# Designing a minibinder for a DUF4160 protein

The target is a DUF4160 domain-containing protein from Actinomycetes.

Target sequence: MPKLSFFYGISIYMYPRDHNPPHFHAIYGEFSAQVLISNGLLVNGSLPRRAERLVREWLHAHQNEIYQAWINLQGGKSVEAIEPLR

Starting binder: SSLEEALKLKESPEFKADAKKIVKENGTDAKKALKALKEYVKKKGLKLEWNNFGILAFSLGIEIVKSGGTEEQEQEFLEADYKEAQEAMKKQ

Structure prediction before any mutation:
């Protein structure tokens, strides 16, 4: 399970051979959620409001790279870490 | 592809300017903003699948907050988009 990024205590993971629609996993302390790559909505789980906002900011800034990571990972390729939210 | 078209448009200076206009003209009302975005995509001649249309909706939601809307209004807008996408999937 590659860790794509880490910022403000939030860990971002993506799984190979995962179900559609494209999504990643965000973990913050005891909270976890699946996050849609297309629009940043949380599906299946929850995050505190501040963490959710930070994840959406990161997603918006790096959406192309995150989509490429999804495509590559589902295609059996490795993926590089993505710049954390500054 | 539809994904590539959506990502290219989302990043364009043209879309950034047009997103500001959409929010100015329709305010932060979720239904009006979503309808206006749909008309915008049709006017551009793009046939975006519901998933990839969400990329543009995501950017418009950010613009809602930047234009003085609340985070709750952004959430409402994104949920309205996702609800329509789910309904479209059911029709196949």

All structures and changes in binding described here are computed predictions, not measurements.

## Helix 5 and the wider interface

Problem: Binder E79 rests against target L41. What does E79D do?

Solution: It is predicted to weaken binding, and the mutant cannot be placed reliably. Aspartate keeps the charge but shortens the nonpolar stem, which probably suits a leucine neighbor less well.

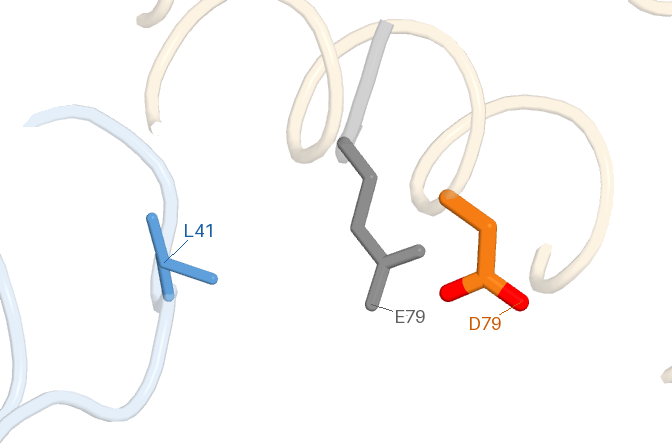
E79D beside target L41, with the old side chain gray, the new one orange and the target blue. Throughout, dashed lines are the polar contacts of just the one model drawn; only those that persist from model to model count as bonds in the text.

Problem: Binder S59 hydrogen-bonds to target H60, E74 forms a salt bridge with target R53, and L78 touches target N39. How does S59D/E74R/L78K fare?

Solution: Predicted binding weakens greatly, with no dependable pose. Arginine at 74 could repel target R53, although the other new charges may also contribute.

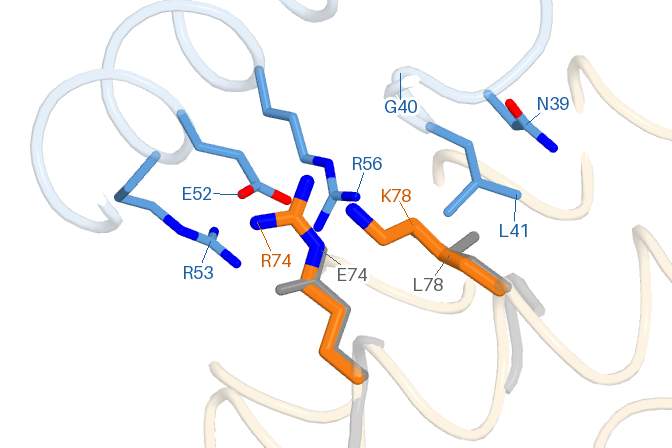
L78K and E74R, laid onto the parent's pose, with target N39, L41, R53 and R56.

Problem: Binder L7 lies against target Q63 and N64, I62 against target H60, and Y82 against target L36, L41 and V43. What follows from L7W/I62W/Y82I?

Solution: The mutant is predicted to bind far more weakly, and its placement is uncertain. The tryptophans may crowd the interface, while isoleucine may cover the target's hydrophobic strand residues poorly.

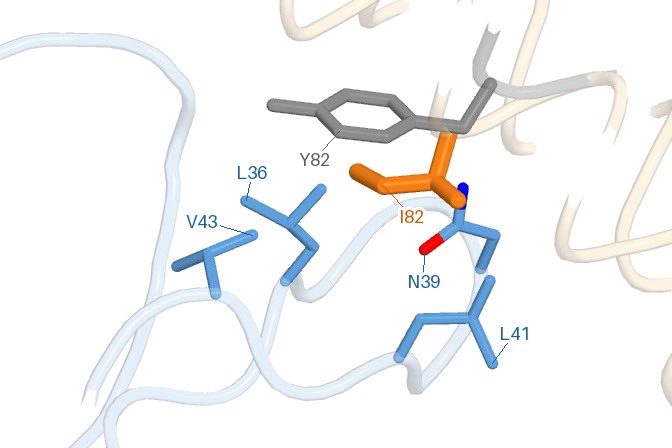
Y82I with target L36, N39, L41 and V43.

Problem: Binder E72 has no lasting contact with the target. What is the effect of E72W?

Solution: This mutation alone is predicted to weaken binding sharply, leaving no reliable pose. Contacts do not explain it; losing negative charge near the target's arginines is one possibility.

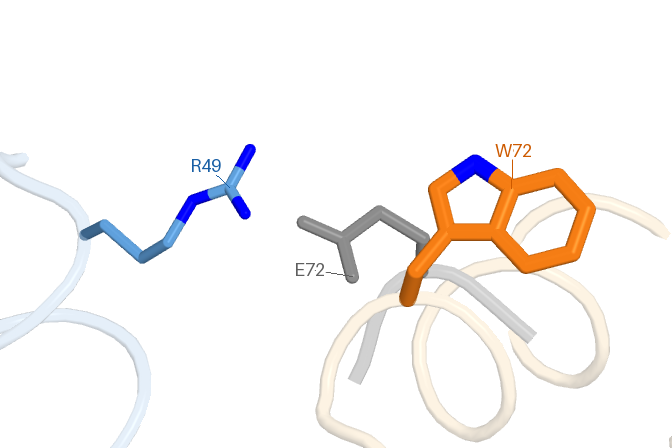
E72W with target R49.

## Helix 1 and the target's helical face

Problem: Binder L7 meets target Q63 and N64, while S59 and E74 bond to target H60 and R53, respectively. What happens with L7G/S59G/E74M?

Solution: Binding is predicted to weaken greatly, and no trustworthy pose emerges. Glycines remove side chains and can loosen helices, and methionine cannot form a salt bridge. Any of these could matter.

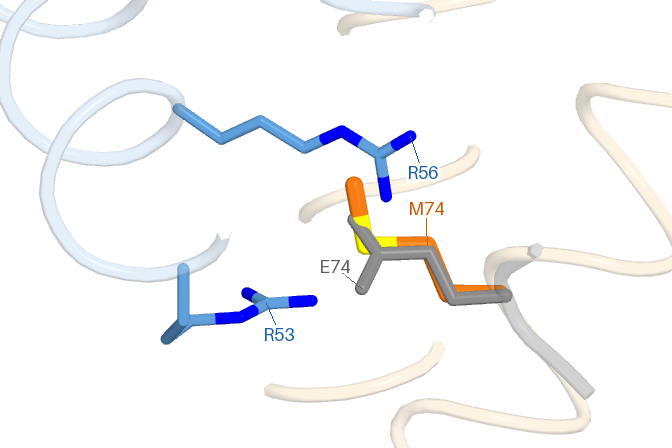
E74M, laid onto the parent's pose, with target R53 and R56.

Problem: Binder L7 sits against target Q63 and N64. How does L7F compare?

Solution: It is predicted to strengthen binding and becomes the parent, the design that subsequent mutants are made from. F7 keeps those neighbors and reaches target Y67; its broad aromatic face probably fills this patch better. Elsewhere, binder W50 meets target P21, D81 and the L78 backbone hydrogen-bond to target N39, and F58 leaves target S38.

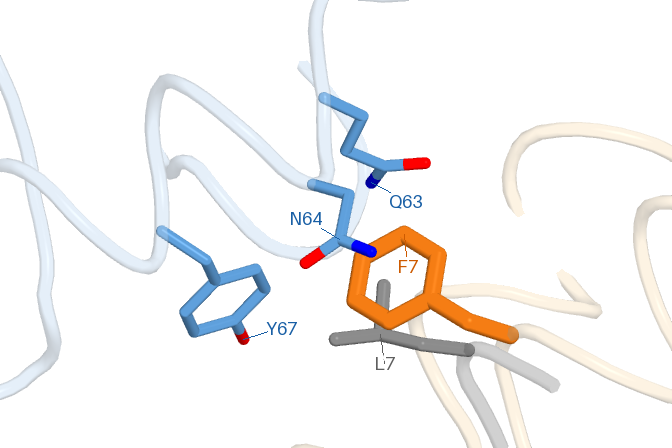
L7F with target Q63, N64 and Y67.

Problem: Binder L3 touches target Y67, F7 covers target Q63, N64 and Y67, and E71 pairs with target R49 and R53. What does L3Q/F7L/E71R do?

Solution: The prediction is much weaker binding. Q3 and L7 keep the same neighbors, but R71 brings positive charge close to both target arginines. Replacing attraction with repulsion is a likely cause, perhaps compounded by losing the ring at 7.

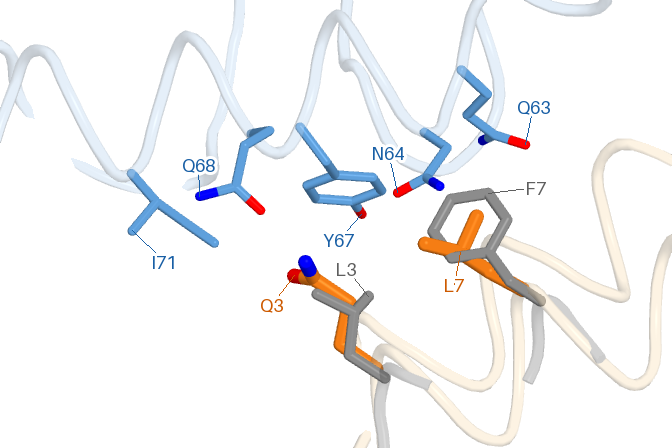
F7L and L3Q with target Q63, N64, Y67, Q68 and I71.

## Around the target's arginines and H60

Problem: Binder K10 hydrogen-bonds to target Q63, I62 touches target H60, and E71 forms salt bridges with target R49 and R53. What comes of K10R/I62M/E71D?

Solution: Together they are predicted to strengthen binding, making this the new parent. R10 keeps the Q63 bond, lies against H60 and hydrogen-bonds to its backbone. M62 stays on H60, and D71 retains the salt bridges while nestling against R49. Binder E74 also pairs with target R56, S59 bonds to H60, and F58 meets Q63. A closer overall fit seems likely, but no single mutation can be credited.

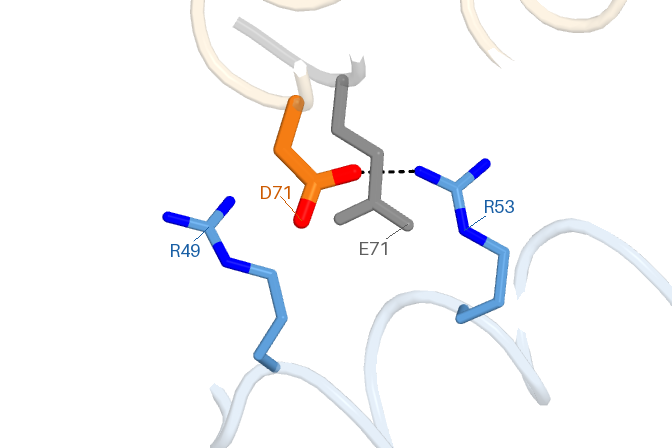
E71D with target R49 and R53.

Problem: Binder D71 pairs with target R49 and R53, L78 contacts target N39 and L41, and E79 also touches L41. How does D71L/L78Q/E79L fare?

Solution: A large weakening is predicted, without a credible pose. Leucine at 71 cannot balance the arginines, and glutamine at 78 may be too polar for target L41.

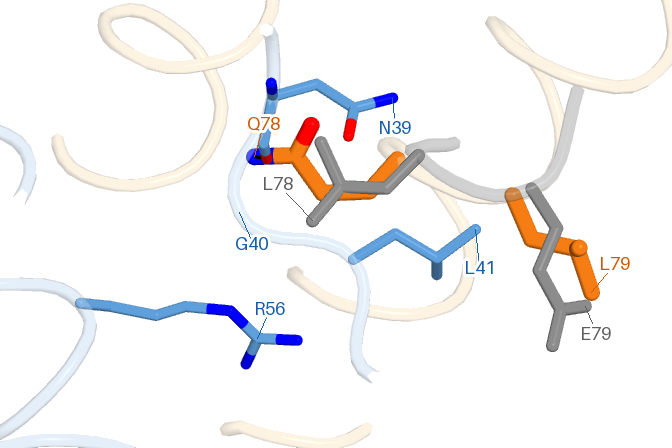
L78Q and E79L with target N39, G40, L41 and R56.

Problem: Binder L3 rests on target Y67, D71 pairs with target R49 and R53, and E74 with target R53 and R56. What results from L3P/D71E/E74T?

Solution: These mutations are predicted to weaken binding greatly. Binder P3 and I55 lose Y67. E71 now pairs with R56 and approaches the like-charged target E52, while T74 touches R56 without a salt bridge. New contacts around target G40 to L42 apparently cannot compensate.

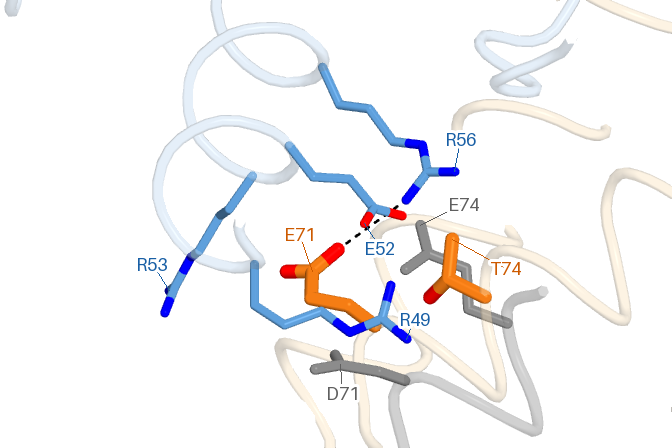
D71E and E74T with target R49, E52, R53 and R56.

Problem: Binder F58 sits among target N39, G40, R56, L59, H60 and Q63. Binder E74 pairs with target R53 and R56, and L78 contacts target N39 and L41. What does F58T/E74Y/L78T do?

Solution: Modelled binding becomes far weaker and the pose unreliable. The threonines probably leave space unfilled, and tyrosine lacks the charge that attracted the arginines.

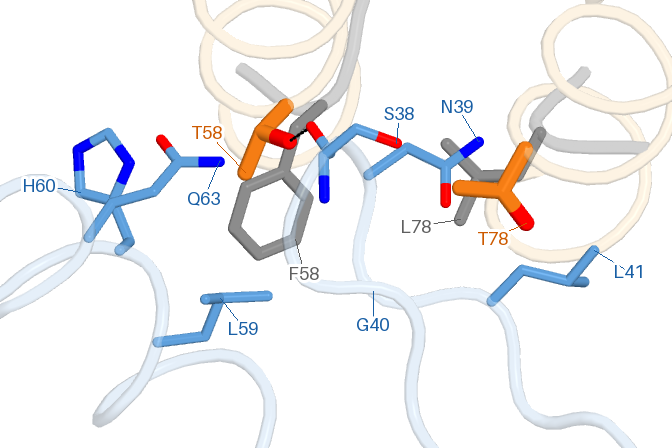
F58T and L78T with target S38 to L41, L59, H60 and Q63.

Problem: Binder K47, in a loop, makes no steady target contact. Binder W50 touches target P21, and Q75 only grazes target L41, E52 and R56. What about K47D/W50P/Q75N?

Solution: The combination is predicted to strengthen binding and is carried forward. N75 hydrogen-bonds to target R56, while neither D47 nor P50 holds a target contact. The bond may help, as may effects on the binder's charge or shape; their shares cannot be separated.

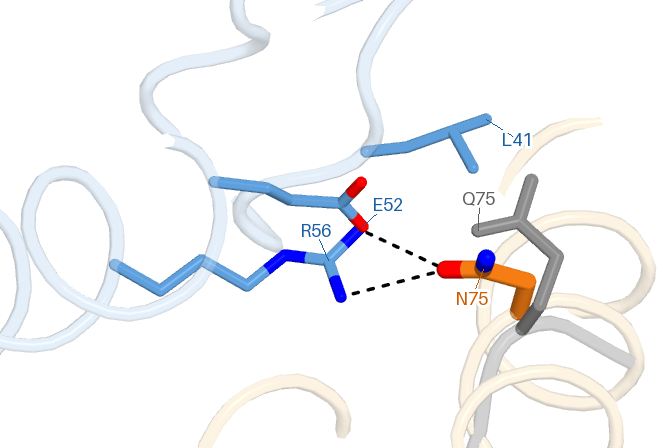
Q75N with target L41, E52 and R56.

## Helix 4 and its neighbors

Problem: Binder F7 covers target Q63, N64 and Y67, while S59 brushes target H60 and M62 rests against it. How does F7S/S59W/M62Y compare?

Solution: Predicted binding is much weaker. S7 hydrogen-bonds to N64 but gives up the ring's packing. W59 and Y62 both meet H60, yet binder R10 no longer lies against it, and I55 loses a backbone hydrogen bond to target S38. Too little bulk at 7 and crowding around H60 are plausible causes.

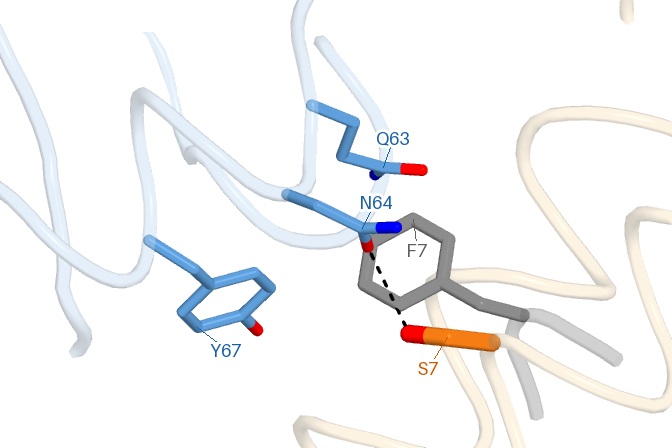
F7S with target Q63, N64 and Y67.

Problem: Binder P50 has no steady target partner, F58 nestles among target N39, G40, R56, L59 and H60, and D71 pairs with target R49 and R53. What follows from P50E/F58N/D71E?

Solution: The mutant is predicted to weaken binding substantially. E50 remains without a partner and E71 keeps the salt bridges, but N58 touches only N39. Vacating the ring's pocket is the likeliest cause, though it is not tested alone.

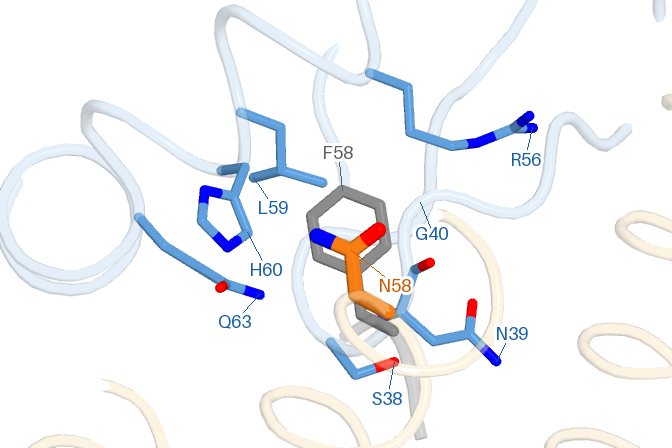
F58N with target S38 to G40, R56, L59, H60 and Q63.

Problem: Binder F58 lies among target N39, G40, R56, L59 and H60. What is the effect of F58Y?

Solution: The added hydroxyl is predicted to weaken binding greatly. Y58 keeps those neighbors, reaches target Q63 and hydrogen-bonds to the backbone of R56 and H60, so the contacts alone do not explain the loss. Burying a polar group in a snug pocket may cost more than these bonds repay.

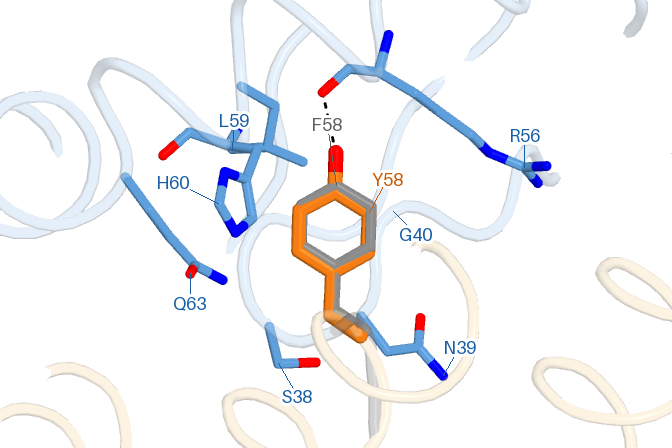
F58Y with target S38 to G40, R56, L59, H60 and Q63.

Problem: Binder R10 hydrogen-bonds to target Q63 and the H60 backbone, V65 skims target R53, and E79 touches target L41. What does R10A/V65I/E79L do?

Solution: Predicted binding is essentially unchanged, and the parent stays. A10 loses its target contacts, while I65 and L79 keep theirs. Binder E74 settles against target R56, and N75 hydrogen-bonds to target E52. Either R10's bonds contribute little or the other changes offset their loss.

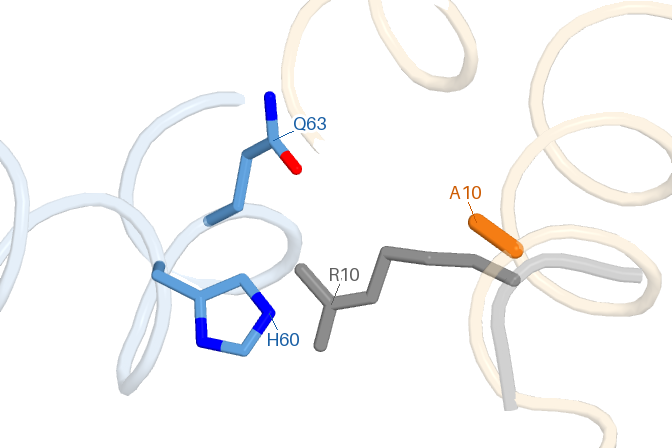
R10A with target H60 and Q63.

## What the target wants from a binder

The best design carries L7F/K10R/K47D/W50P/I62M/E71D/Q75N. It is predicted to bind far more strongly than the starting binder, with a confidently modelled interface.

Final binder: SSLEEAFKLRESPEFKADAKKIVKENGTDAKKALKALKEYVKKKGLDLEPNNFGILAFSLGMEIVKSGGTDEQENEFLEADYKEAQEAMKKQ

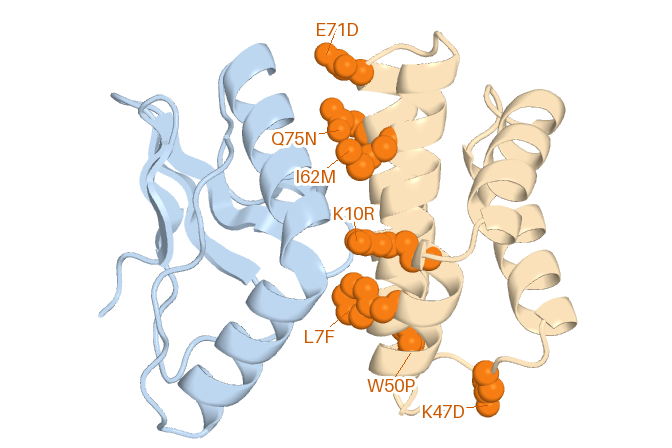
The final complex, with the target pale blue, the binder pale orange and side chains that differ from the start as orange spheres.

The predictions favor phenylalanine at binder position 58, between the target's N39–G40 loop and its R56–H60 helix segment, and at 7, against target Q63, N64 and Y67. Binder L3 and I55 add nonpolar cover for Y67, and M62 for H60. Binder L78 and Y82 cover target L41, with Y82 reaching L36. Position 79 appears to accept glutamate or leucine.

They also favor acidic residues at binder 71 and 74, facing target R49, R53 and R56. Hydrogen bonds from binder N75 to target R56 and D81 to target N39 complete the polar contacts, along with those of R10, which may be dispensable.

The clearest things to avoid, each predicted to weaken binding alone, are tyrosine at 58, tryptophan at 72 and aspartate at 79. Combined mutations also argue against positive charge facing the arginines, small side chains at 7 or 58, and extra aromatic bulk around target H60.